Nanobody design against an inhibitor I9 domain

An isoleucine, the first of two in a row, marks a greasy loop beside a set of largely polar and charged strands. This site belongs to an inhibitor I9 domain-containing protein from unclassified Caldilineaceae, and the sequence may be just one domain of it. Every structure and outcome here reflects a model's prediction of the interface, with nothing measured at the bench.

Target: MSNEGHKKIPLALQRRIEGAPGETVYLLLHVSETGPAQIAAIERAGYVVRHETSIIPCYAVSGPARGLQALAEEAWLDRVEEDGTVQTMKQ

Starting nanobody: QVQLVESGGGSVQAGGSLRLSCAASGSTSSIYAMGWYRQAPGKQRELVAAIDSGGNTYYADFVKGRFTISRDNAKNTVYLQMNSLKPEDTAVYYCKAEVRSSYEPGKFDDYWGQGTQVTVSS

Numbering runs sequentially along each chain, without an antibody scheme. Each variant is compared with the template, the best design so far. All mutations are in the nanobody.

1. Y103Q and F108Y change CDR3. The model cannot place the starting nanobody reliably, so neither old residue has assignable contacts. The pair is predicted to be harmless, but no help either. Placement stays uncertain, leaving no contacts to interpret, and the template is unchanged.

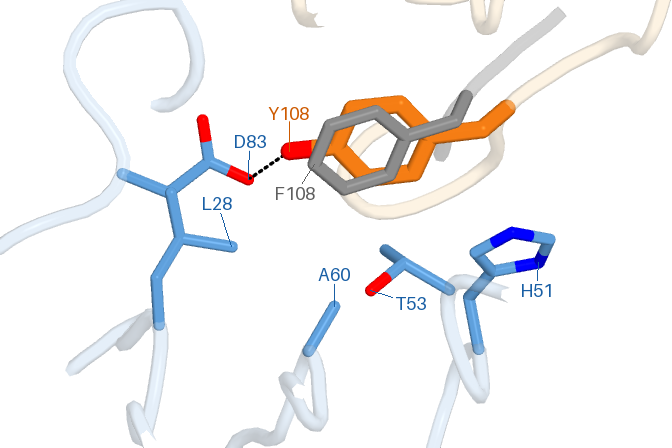
F108Y near target L28, H51 and T53, with the old side chain gray, the new one orange and target residues blue, as in all close-ups. Each close-up shows one of several predicted models, with close polar atoms joined by dashes; the description keeps to bonds found in a majority of the models.

2. G35I adds a branched side chain in CDR1, where the glycine has no known partner. Predicted affinity decreases, and the mutation is dropped. The binding mode is still unresolved, so crowding is only a guess at the cause.

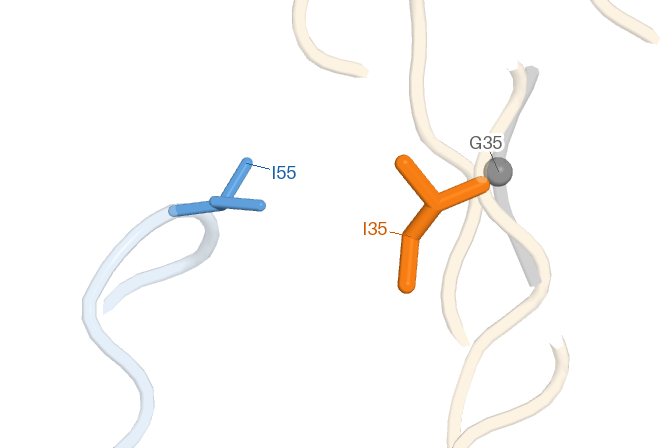
G35I near target I55, with the old binder laid onto the new pose.

3. E98L replaces a CDR3 glutamate whose contacts are likewise undefined. The variant comes out ahead in the prediction and becomes the template. A credible complex now appears, with L98 resting against target T53. Leucine probably suits the edge of this greasy loop better than a carboxylate, which is costly to bury.

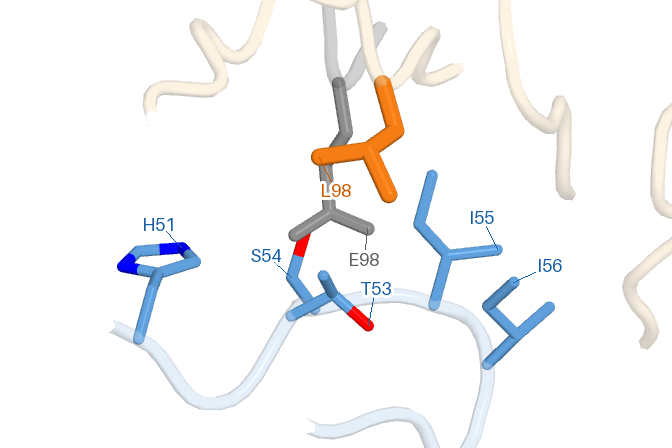
E98L beside target H51, T53, S54, I55 and I56.

4. F108I changes a CDR3 ring that now lies across target L28, H51 and T53. It is predicted to be very harmful and is discarded. The model loses track of where the nanobody sits. In this arrangement, a shorter, branched side chain may cover that surface poorly.

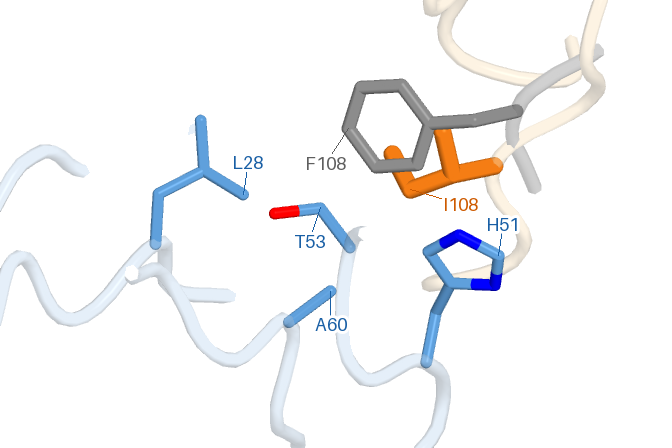
F108I with target L28, H51, T53 and A60.

5. A33S and L98V alter a CDR1 alanine touching target I56 and the leucine against target T53. The result is far inferior by the score, so the template stands. No dependable placement remains. A hydroxyl beside the isoleucine or a shorter reach at 98 could each spoil hydrophobic packing, and the pair cannot separate them.

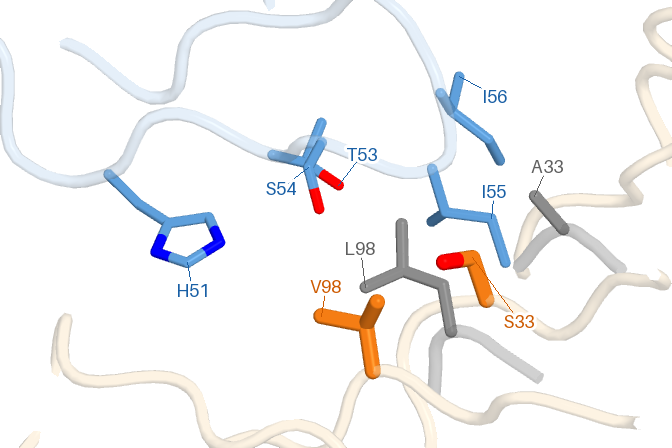
L98V and A33S near target T53, I55 and I56.

6. E104M swaps a CDR3 residue with no consistent partner on the target. Predicted affinity is essentially unchanged, and the mutation is not kept. Methionine finds no partner either, suggesting that this side chain lies outside the interface. The nanobody's R100 loses its contact with target T85 at no evident cost.

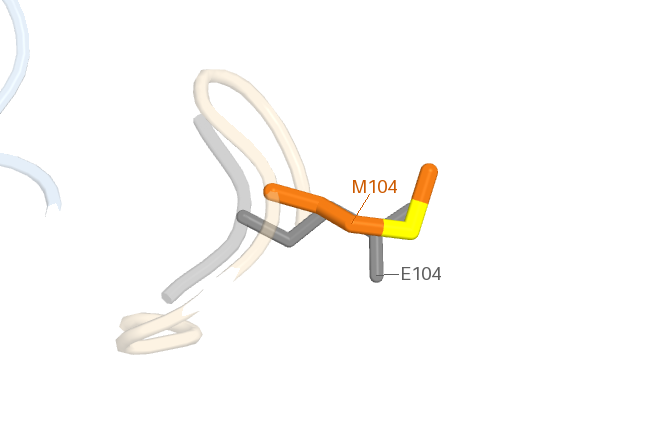
E104M, with no target residue close enough to draw.

7. D52W and L98W introduce tryptophans. In CDR2, D52 touches target I56 and forms a salt bridge with target R79, while L98 meets target T53. The variant falls far behind in the prediction and is set aside. Its position on the target becomes uncertain, plausibly because the charge pair is gone, the rings are too large, or both.

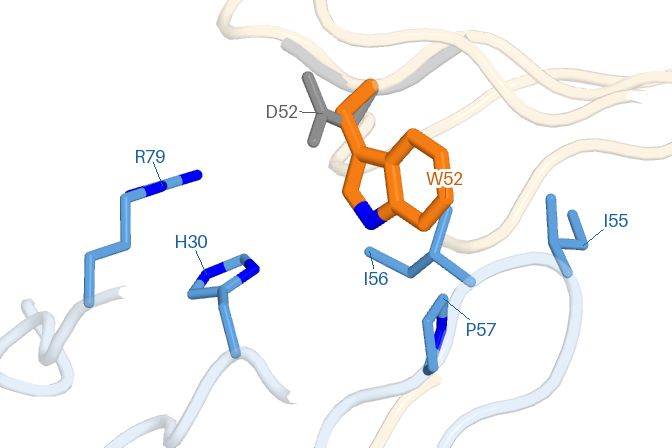
D52W near target H30, I56 and R79, with the variant laid onto the earlier design's pose.

8. L98H and R100A change the leucine at target T53 and a CDR3 arginine that pairs with target E81 and D83 and leans on T85. Predicted affinity decreases sharply, and neither is retained. The model settles on no binding mode. Alanine cannot complement the acidic patch and histidine is more polar than leucine, so either could be responsible.

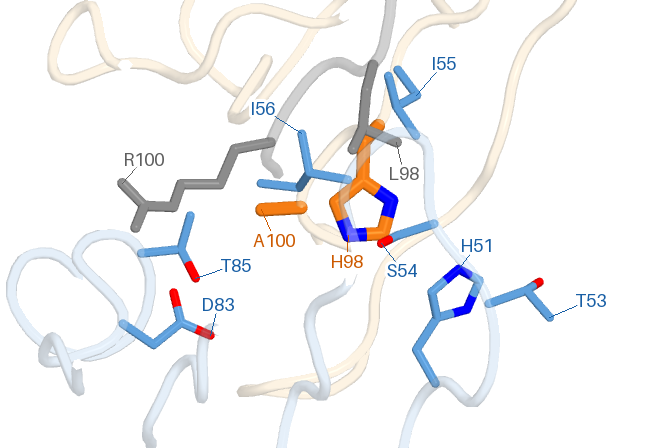
L98H and R100A with target T53, I55, D83 and T85.

9. S102D puts a charge on a CDR3 residue that only grazes target T85. The score rates it about level with the template, which stays. D102 makes no lasting contact, and the nanobody's R100 loses its salt bridge to target E81. That particular bridge seems dispensable here.

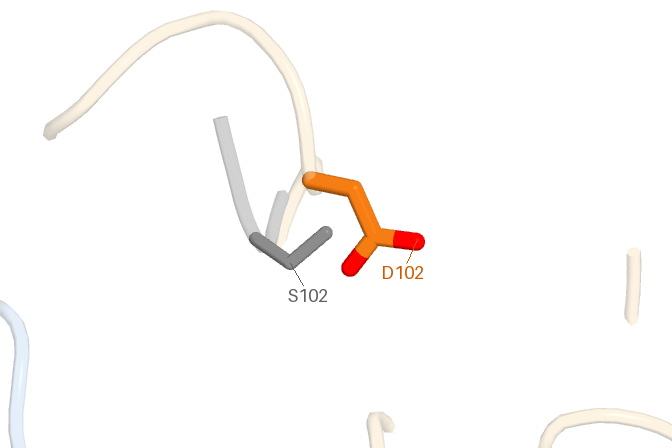
S102D, with the old binder laid onto the new pose and no target residue near enough to draw.

10. F108M again replaces the ring over target L28, H51 and T53. This is predicted to be strongly harmful, and phenylalanine stays. As with isoleucine, the complex becomes ill-defined, suggesting that hydrophobicity alone cannot stand in for the flat ring in this template.

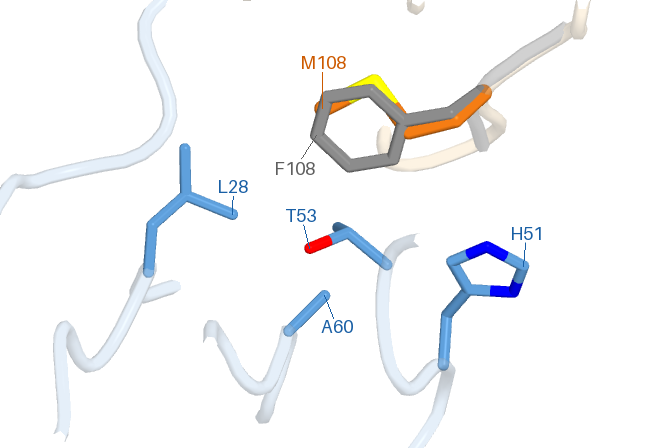
F108M near target L28, H51 and T53, with the variant laid onto the earlier design's pose.

11. A50G trims a CDR2 residue brushing target I55 and I56, and P105T replaces a CDR3 proline against target Y26 and V86. The pair is superior by the score and is carried forward. G50 still skims I55, while T105 lies against target Y26 and D83 and hydrogen-bonds through its backbone to target R50. The nanobody's framework L47 gains contact with I55, although its Y32 loses target H30 and its R100 loses target T85. Extra room near I55 or a freer CDR3 backbone may explain the gain.

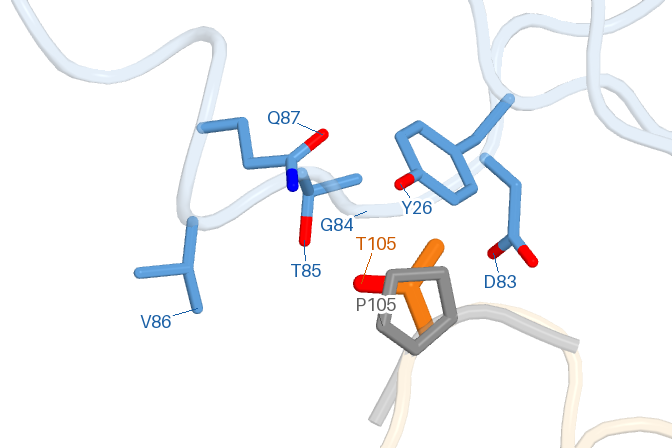
P105T among target Y26, D83, T85 and V86.

12. K107Y and F108S change neighbors in CDR3. K107 has no regular partner, and F108 now covers target L28 and T53. Predicted affinity increases, and both mutations enter the template. Y107 stays free, S108 hydrogen-bonds to target H51, and the nanobody shifts. Its Y32 leaves target H30 and E81 for T53, its S53 hydrogen-bonds to target E81, and its L98 reaches target I55. The ring at 108 is therefore replaceable, perhaps because this pair permits a different fit, though neither mutation is tested alone.

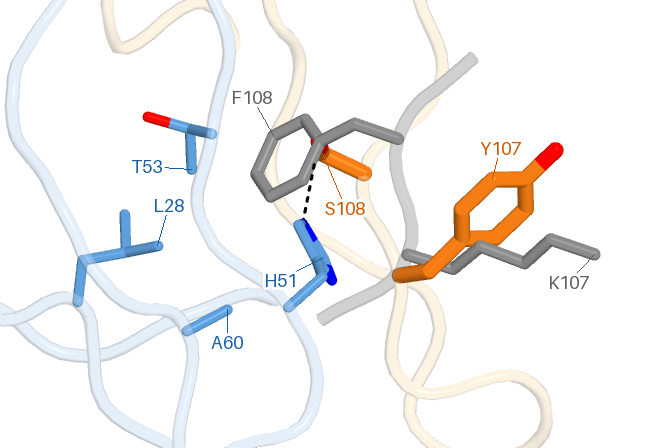
F108S and K107Y with target L28, H51 and T53.

13. G50L and Y58R alter CDR2, where the glycine sits lightly against target I55 and the tyrosine lies over target I56 and P57. The variant comes out far behind in the prediction and is dropped. It can no longer be placed with confidence. Leucine may crowd the loop, or arginine may be a poor cover for its nonpolar surface.

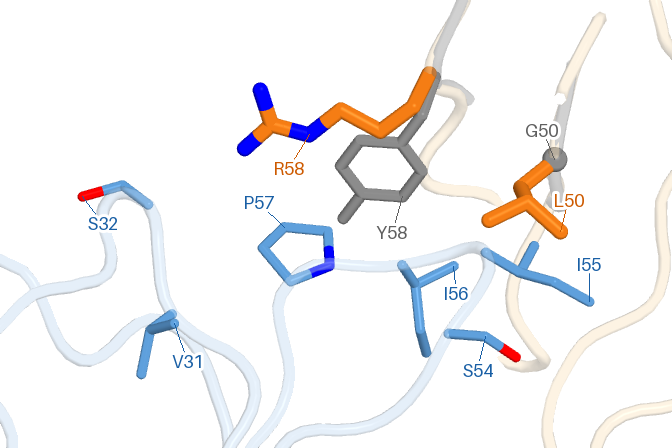
Y58R and G50L near target I55, I56 and P57, with the variant laid onto the earlier design's pose.

14. M34K changes a CDR1 residue in marginal contact with target I55, and Y103L replaces a CDR3 ring against target Y26 and V86. Together they are predicted to be helpful, giving a new template. K34 remains marginal, while L103 keeps Y26 and trades V86 for target G84 and T85. Leucine may fit that loop more closely, but the lysine could also contribute.

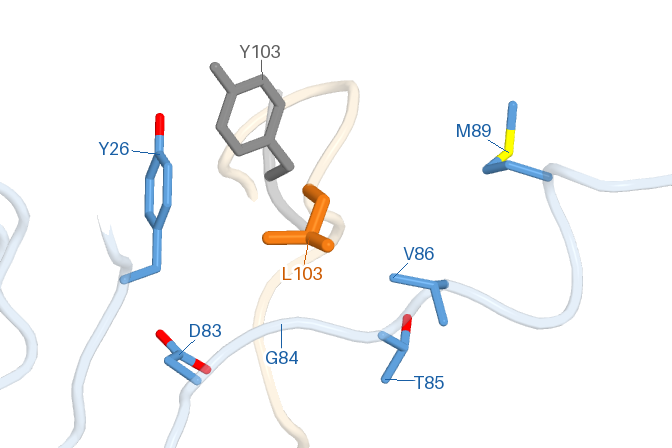
Y103L beside target Y26, G84, T85 and V86.

15. D52V and L98F replace the aspartate that touches target H30 and I56 and pairs with R79, and the leucine against target I55. By the score this variant is greatly inferior, and it is not adopted. No reliable complex emerges. As in variant 7, a lost salt bridge coincides with a larger residue at 98, so the blame cannot be divided.

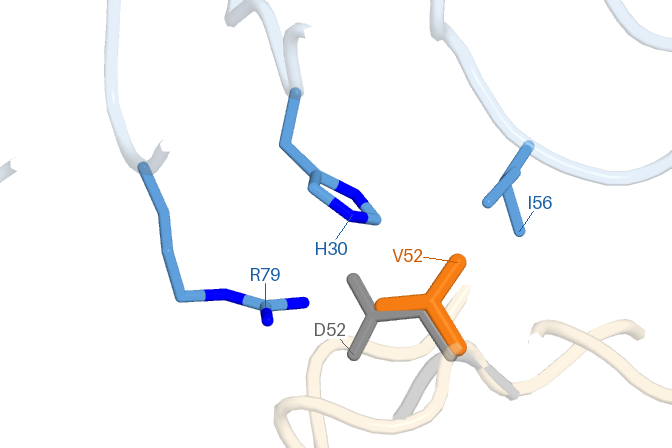
D52V near target H30, I56 and R79, with the variant laid onto the earlier design's pose.

16. Y58W enlarges the ring on target I56 and P57. R100F removes an arginine that pairs with target E81, hydrogen-bonds to the E82 backbone and lies along D83 and G84. Predicted affinity decreases steeply, and the template is kept. W58 holds the same partners, but F100 turns to target L28 and T53 as the nanobody shifts. Its Y32 trades target T53 for a hydrogen bond to E81, its Y37 trades packing against target I55 for a bond to that residue's backbone, and its S53 loses target R79. Abandoning the acidic patch is a likely cause, although tryptophan is not cleared.

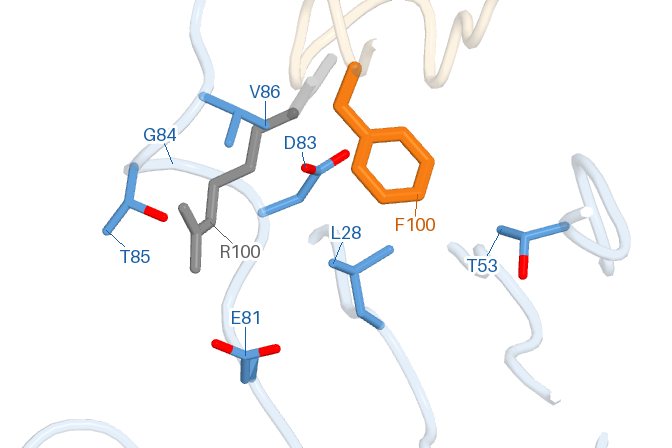
R100F with target L28, T53, E81 and D83.

The best design is variant 14, carrying M34K, A50G, E98L, Y103L, P105T, K107Y and F108S. It comes out far ahead of the start in the prediction, with a confidently modelled interface.

Final nanobody: QVQLVESGGGSVQAGGSLRLSCAASGSTSSIYAKGWYRQAPGKQRELVAGIDSGGNTYYADFVKGRFTISRDNAKNTVYLQMNSLKPEDTAVYYCKALVRSSLETGYSDDYWGQGTQVTVSS

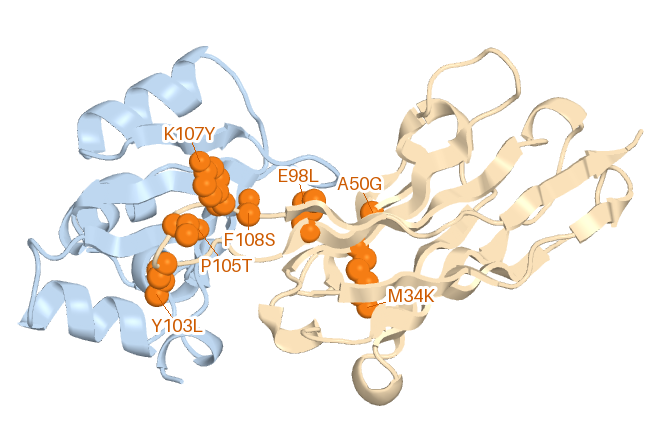
The final complex, with the target pale blue, the binder pale orange and side chains that differ from the start as orange spheres.

The predictions favor a close, largely nonpolar cover for the target's isoleucine loop. The nanobody's Y37, L47, K96 and L98 surround target I55, while its Y32, A33 and Y58 meet target I56. Leucine at 98 is the only gain traced to a single mutation, and small residues at 33 and 50 appear to suit the space.

On the polar side, the predictions favor matching partners: aspartate at 52 for target R79, serine at 53 for target R79 and E81, and arginine at 100 for the acidic stretch from target E81 to D83. The nanobody's S101 hydrogen-bonds to target R50, D83 and T85, and its L103 supplies a nonpolar contact with target Y26.

They disfavor removing the charge at 52 or 100 and replacing L98, though those changes all come in pairs. Isoleucine and methionine at 108 also fare badly, whereas serine works alongside Y107 in a shifted fit. The substitutions at 102 and 104, which have little or no contact with the target, bring no predicted gain.